Substitutions in a minibinder against a PTS EIIB type-3 domain-containing protein

The target is the PTS EIIB type-3 domain-containing protein from Kandleria vitulina.

Target sequence: MKANIDIFKKWMHYQIISNALWQYEEYDNKIVITYHDCKAEIHVYGDIIEESIKKNEENIFYLFYSFNDYAHGKKMFNVFIEYLSHQKQKKTHKILLSCSGGMTTSFFKTRMMEYLSLRHLHYEIDAAAVEDIDYIADQYDLILIAPQVRYSLSHIKQIAPQCHVEPIDPTVFASYNCTKLYEQIAAFYKMK

Starting binder sequence: MSPARQRPLARALREFLAMFARDRDDPEDNAQYSEVAGDFAEILRKLGLHDRADEFERRFRELQ

A model of the two together, with the target as the first chain:
């Protein structure tokens, strides 16, 4: 039985628009899907179908095939859709630096964000006073406290039980040693 | 299943039926439209849109 590509294009389109998790844009011979940090495309060139996925501008999937029958076409489409559906959102690691007034940790936060940006590391560093922790703690994986408030470590663990809480080494804090602070952060995520 | 998704779904069904009305005299095309129509109705039912699936199947049969 000779398969009709125009009917199959409608079949593919309907599969895509019925999935509520995806954003899509349709064109005459192209469908573009956005899901998490992926951009997926299906192009139709006569009887040829091209399926591709980019994740953060990197090609992670490519399939190029002749459309000859529905069973094969559906199988190749489902390979593409299943691959796309299993892509996970890139997680940005969130860390809070905290001290009594928040000013010295704000400067260290700024230095750390510059350090991380230059190295293409996907972390977010915020700064806040200890008294603000209970309002915002659920946003963060890790809370790093200044040496001057180390005596509050047990209290901070109690008000932020979902977070891991560690003190910053006094020499690291005093010198704003971004390399050592990063090593402390990275060690936490490695053991996690 | 969202209201924002129901309008594109309904439009796609209407476009499919218009294509079928145009192409149905070719027996191989007719058979392929019938297979795809079955898949569309199945999706509508999996989404809980049973009345839309029944109406779509009725409209498709009327054109056969």

All structures and outcomes here are computed rather than measured, so every statement about binding is a prediction drawn from a modeled interface.

Problem: R5, in the binder's first helix, hydrogen-bonds to the backbone of target I17, N19 and W22 and lies against A20 and Y24. What does R5L do?

Solution: Predicted affinity is lower, and the starting design remains the running best. L5 touches only target S18. Leucine is shorter than arginine and its side chain cannot donate hydrogen bonds, so the lost grip on the target backbone is the likely cost.

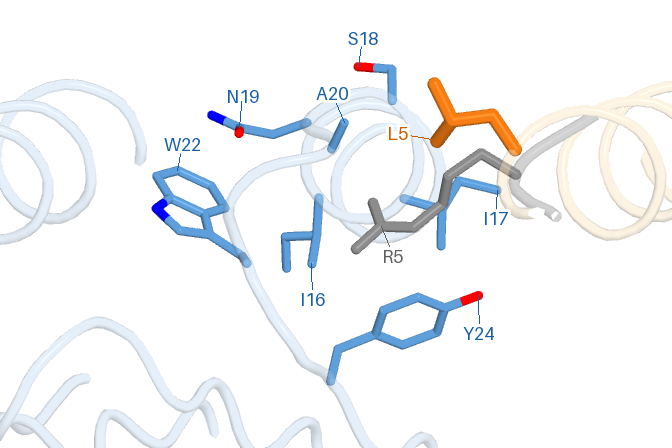
R5L, with the old side chain in gray, the new one in orange and target residues, including I17, S18, N19, W22 and Y24, in blue. Here and below, any dashes link polar atoms that lie close in one sampled model; the text counts only contacts that most of the models share.

Problem: A31, in the binder's second helix, makes no lasting contact with the target. How does the A31R mutant fare?

Solution: The substitution is predicted to be tolerated, with no clear gain, and is not kept. R31 finds no steady partner either, which probably explains why its added length and charge matter so little.

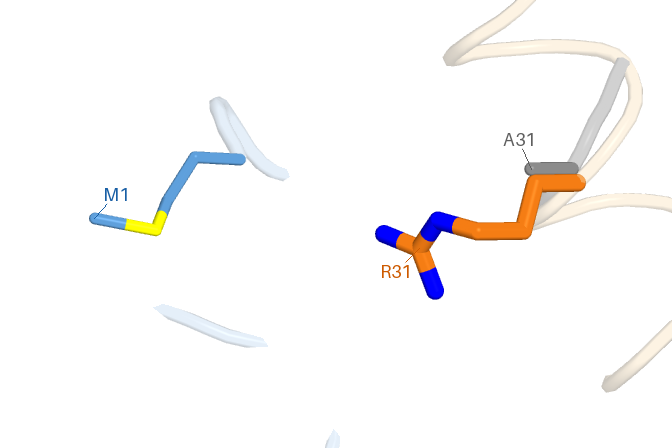
A31R, shown with target M1.

Problem: Binder L44, in the second helix, rests against target Y14. What is the effect of L44S?

Solution: Predicted affinity is far lower, so the running best keeps leucine. S44 hydrogen-bonds to target Y14, while binder M19 gains contact with target I7 and binder L47 with target S18. In this design, the new contacts apparently cannot make up for the nonpolar packing that leucine gives the tyrosine.

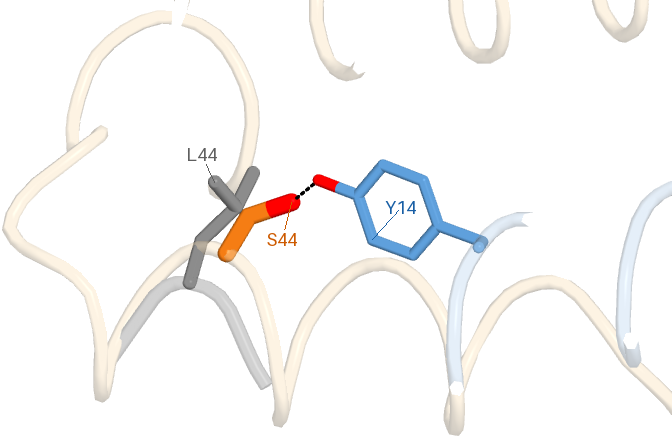
L44S, shown with target Y14.

Problem: D29, in the binder's second helix, forms a hydrogen bond with target N4. What follows from D29L?

Solution: Predicted affinity is higher, and this mutant becomes the running best. L29 packs against target N4 in place of the hydrogen bond. Nearby, binder Q32 gives up its own packing against N4 and gains a hydrogen bond to target Y70. Leucine may cover this spot without the cost of stripping water from a charged group, and the adjustment at Q32 may also help.

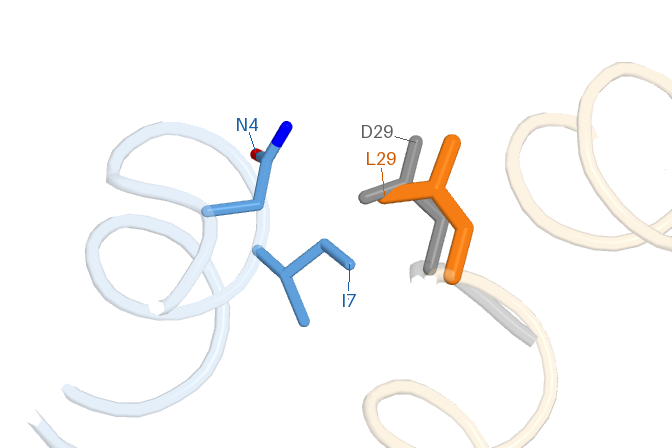
D29L, shown with target N4 and I7.

Problem: Binder L47, in the second helix, only grazes target S18. How does L47F compare with the running best?

Solution: It is predicted to be damaging and is set aside. F47 still only grazes S18, while binder L9 loses contact with that residue and binder L44 with target Y14. The larger ring seems to disturb its neighbors without adding useful contact of its own.

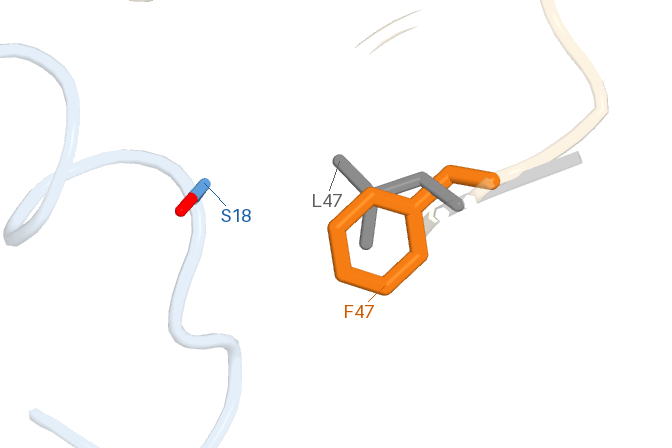
L47F, shown with target S18.

Problem: V36, in the binder's second helix, sits against target I7, W11 and Y70. What happens with V36A?

Solution: Predicted affinity is about the same, and valine stays. A36 reaches only target Y70, and binder M19 and Q32 also lose some contacts. However, binder F16 now meets target K10, and binder D26 and E28 engage target K2 through a salt bridge and a backbone hydrogen bond, respectively. These gains may offset the losses.

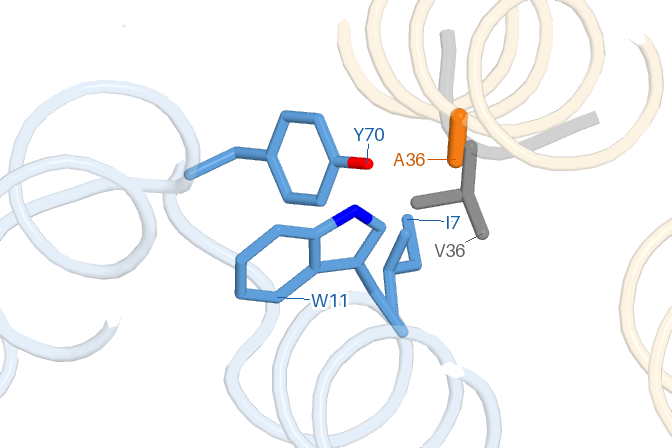
V36A, shown with target I7, W11 and Y70.

Problem: Binder Y33, in the second helix, leans on target I7. What is predicted for Y33E?

Solution: The substitution is predicted to be severely damaging and is dropped. The binder shifts on the target, with E33 lying against target Y70. Binder F16 picks up target I7, and binder D26 and L29 meet target M1, but binder L9 and L13 lose target S18 and Y14, respectively. A charged carboxylate is probably a poor replacement for an aromatic ring beside nonpolar I7.

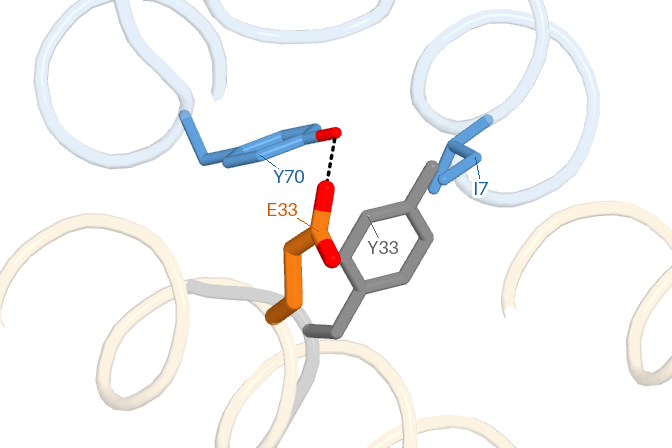
Y33E, with the old binder laid onto the new pose, shown with target I7 and Y70.

Problem: F40, in the binder's second helix, contacts the aromatic target residues W11 and Y14. How does F40I fare?

Solution: Predicted affinity is essentially unchanged, so the running best stands. I40 keeps target Y14 but loses W11, and binder I43 gains contact with target Q15. A nonpolar side chain appears to be enough here, even without a ring.

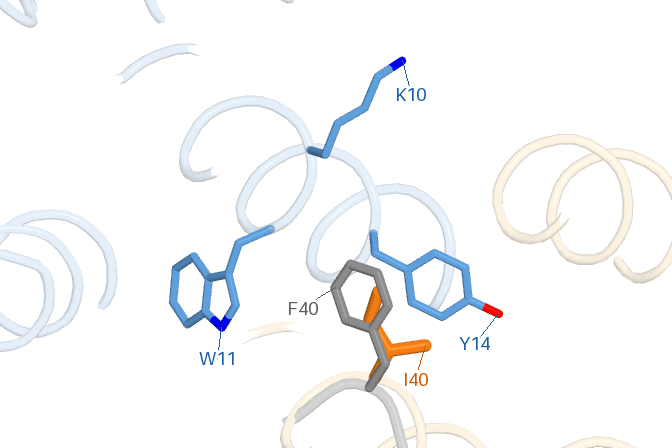
F40I, shown with target K10, W11 and Y14.

Problem: Binder D39, in the second helix, forms a salt bridge with target K74 and both touches and hydrogen-bonds to target W11. What does D39N do?

Solution: Predicted affinity is much lower, and aspartate is retained. The mutant cannot be placed on the target with confidence, so its contacts are unknown. Asparagine has nearly the same shape but no charge, which suggests that the pairing with K74 matters, perhaps along with aspartate's strength as a hydrogen-bond acceptor for W11.

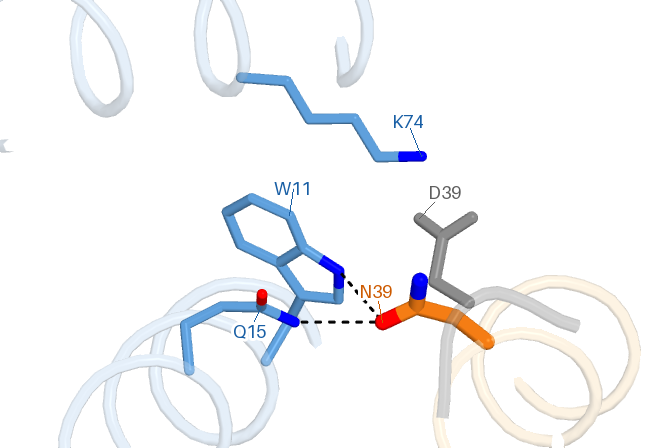
D39N, shown with target W11, Q15 and K74.

Problem: In the running best, A12 of the first helix makes only glancing contact with target Y14 and I17. What is the effect of A12V?

Solution: It is predicted to be advantageous, making D29L+A12V the running best. V12 packs against target Y14, while binder L44 largely comes away from that residue. Valine's extra methyl groups probably fill space beside the ring that alanine leaves open.

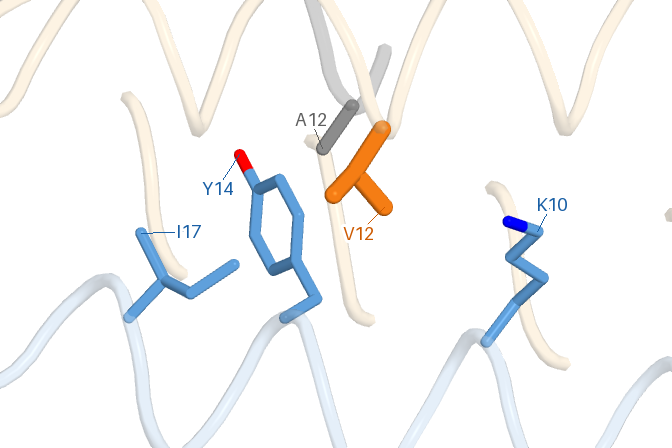
A12V, shown with target K10, Y14 and I17.

Problem: Binder I43, in the second helix, also lies against target Y14. How does the I43L mutant compare?

Solution: The substitution is predicted to be tolerated, but brings no advantage and is not carried forward. L43 touches target Y14 and S18, binder L44 regains Y14, and binder R5 loses its packing against target A20. The two similarly sized nonpolar side chains seem to serve equally well.

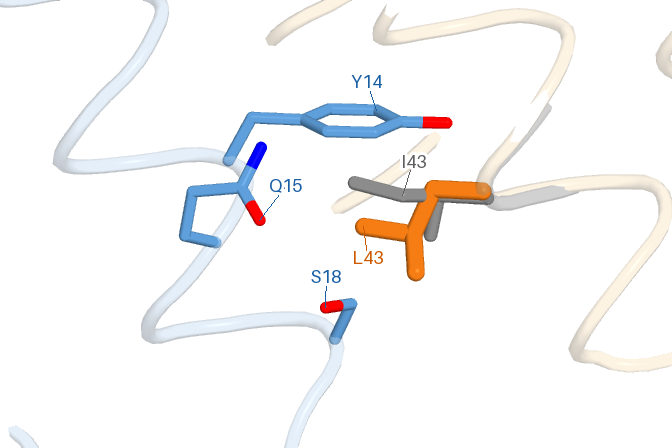
I43L, shown with target Y14, Q15 and S18.

Problem: Binder F40 now contacts target K10, W11 and Y14, and its backbone hydrogen-bonds to Y14. What follows from F40W?

Solution: Predicted affinity is far lower, and the mutant is discarded. W40 still touches target K10 and Y14, but the W11 contact and the backbone hydrogen bond are gone, and binder L13 loses Y14. Since F40I gives up W11 without a predicted penalty, the likelier cause is that tryptophan's bulk upsets the fit around Y14.

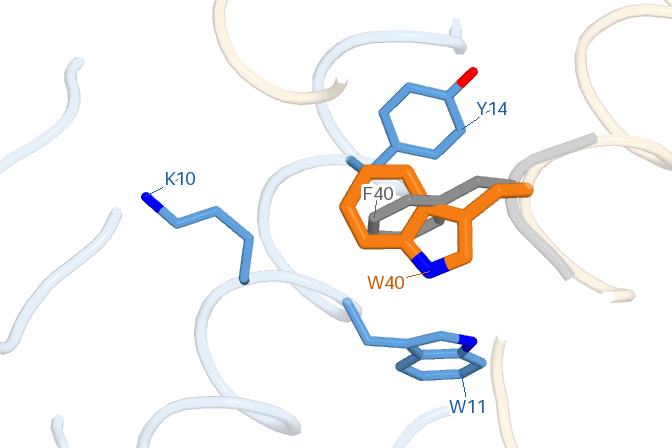
F40W, shown with target K10, W11 and Y14.

Problem: Starting again from binder F40, with the same contacts to target K10, W11 and Y14, what does F40M do?

Solution: Predicted affinity holds about level, and phenylalanine stays in the running best. M40 loses target W11 but keeps K10, Y14 and the backbone hydrogen bond. Flexible, nonpolar methionine can probably adapt to a space that is too tight for tryptophan.

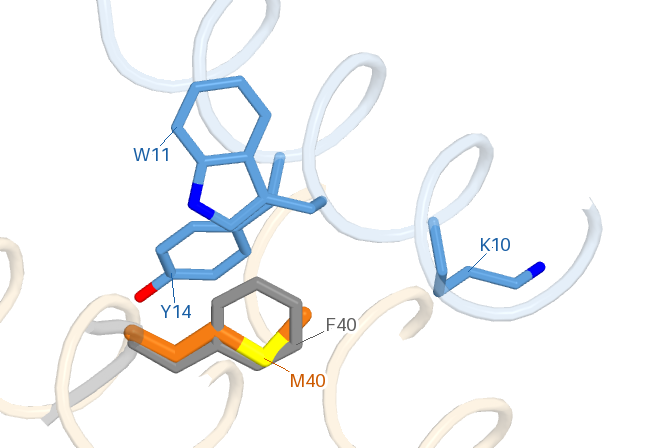
F40M, shown with target K10, W11 and Y14.

Problem: Q32, in the binder's second helix, hydrogen-bonds to target Y70 and to the backbone of target K2 and N4, and lies against A3 and Y70. What is predicted for Q32Y?

Solution: It is predicted to be damaging, so glutamine remains. Y32 rests on target N4 and Y70 but makes none of those hydrogen bonds. Binder D39 gains a hydrogen bond to Y70, while binder R5 and L29 lose packing against target I17 and N4, respectively. Glutamine's slim amide, which both donates and accepts hydrogen bonds, likely suits this target loop better than a rigid ring.

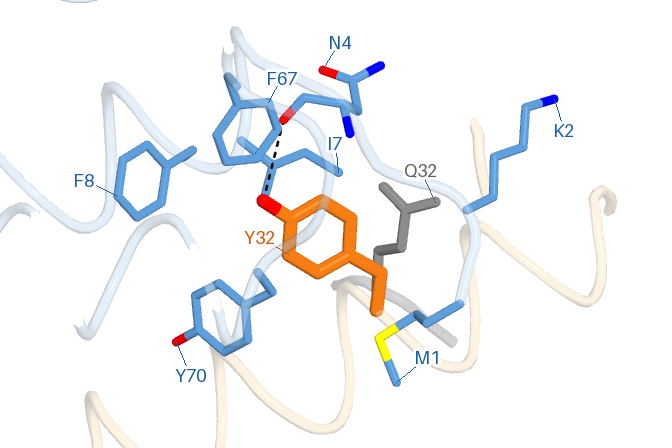
Q32Y, shown with target residues including K2, N4 and Y70.

Problem: In the running best, D29L+A12V, binder L44 only brushes target Y14. What is the effect of L44S here?

Solution: Predicted affinity is higher, and the substitution joins the running best. S44 again hydrogen-bonds to target Y14. Binder V12, I43 and L47 gain contact with target K10, Q15 and S18, respectively, while binder L9 loses S18 and the F40 backbone loses its bond to Y14.

The same substitution is predicted to be severely damaging in the starting design, where leucine packs against Y14. A plausible reading is that, with V12 now against the ring and L44 contributing little, serine adds a hydrogen bond at small cost. The two backgrounds also differ by D29L, however, so the reversal cannot be assigned to A12V alone.

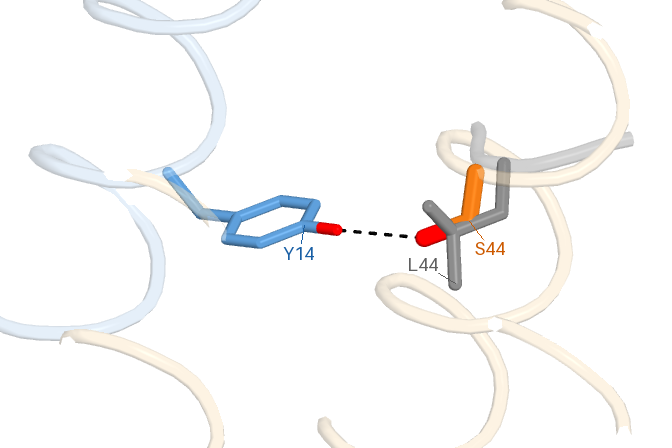
L44S, shown with target Y14.

Problem: P8, in the binder's first helix, sits against target I17 and Y24. How does P8M fare?

Solution: Predicted affinity is much lower, and proline is kept. M8 touches the same target residues. Binder V12, E28 and E35 gain contact with target H13, M1 and Y70, respectively, and binder R5 loses target Y24. These contacts do not readily explain so large a drop, though proline's rigidity may help position this end of the helix.

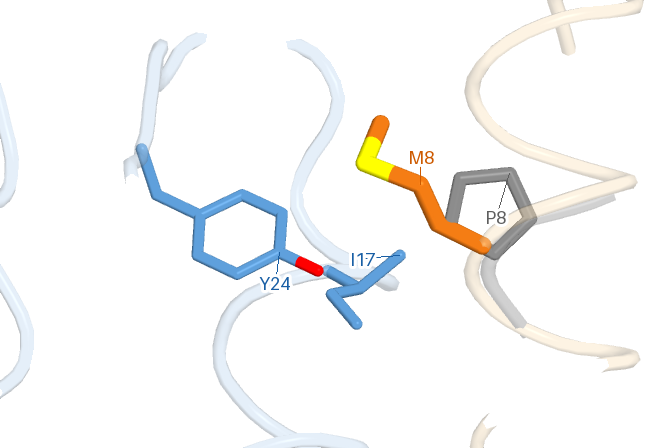
P8M, shown with target I17 and Y24.

The best design overall is D29L+A12V+L44S, whose predicted affinity is far higher than that of the starting design and whose interface is modeled with confidence.

Final binder sequence: MSPARQRPLARVLREFLAMFARDRDDPELNAQYSEVAGDFAEISRKLGLHDRADEFERRFRELQ

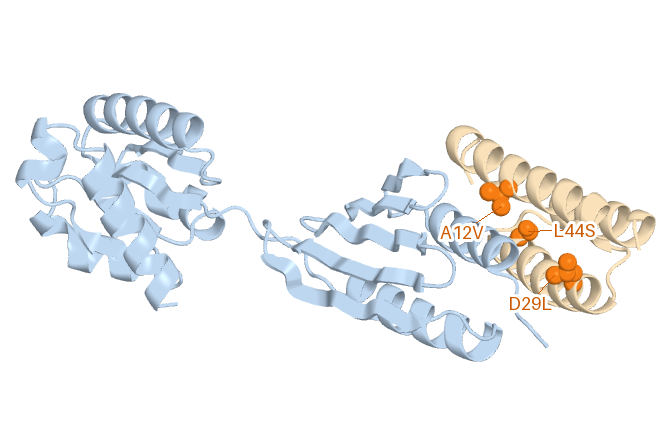
The whole final complex, with the target in pale blue, the binder in pale orange and the side chains that differ from the start as orange spheres.

Against this target, the predictions favor a binder that surrounds target Y14 with nonpolar side chains from both helices, here L9, V12, L13, F40 and I43. Valine is preferred to alanine at binder position 12. Position 40 accepts phenylalanine, isoleucine or methionine, and position 43 accepts isoleucine or leucine. Position 44 depends on its surroundings: leucine is favored in the starting design, and a hydrogen-bonding serine once L29 and V12 are present. Toward the target's N-terminus, the predictions favor binder L29 against target N4 and binder Y33 against target I7, while position 36 takes valine or alanine.

Around this packing, they favor specific polar partners: binder R5 for the backbone of target I17, N19 and W22, binder Q32 for the backbone of target K2 and N4, and a negatively charged binder D39 for target W11 and K74. Proline is preferred to methionine at binder position 8. The predictions argue against removing those hydrogen bonds or that charge, putting glutamate at position 33, and adding bulk with tryptophan at position 40 or phenylalanine at position 47.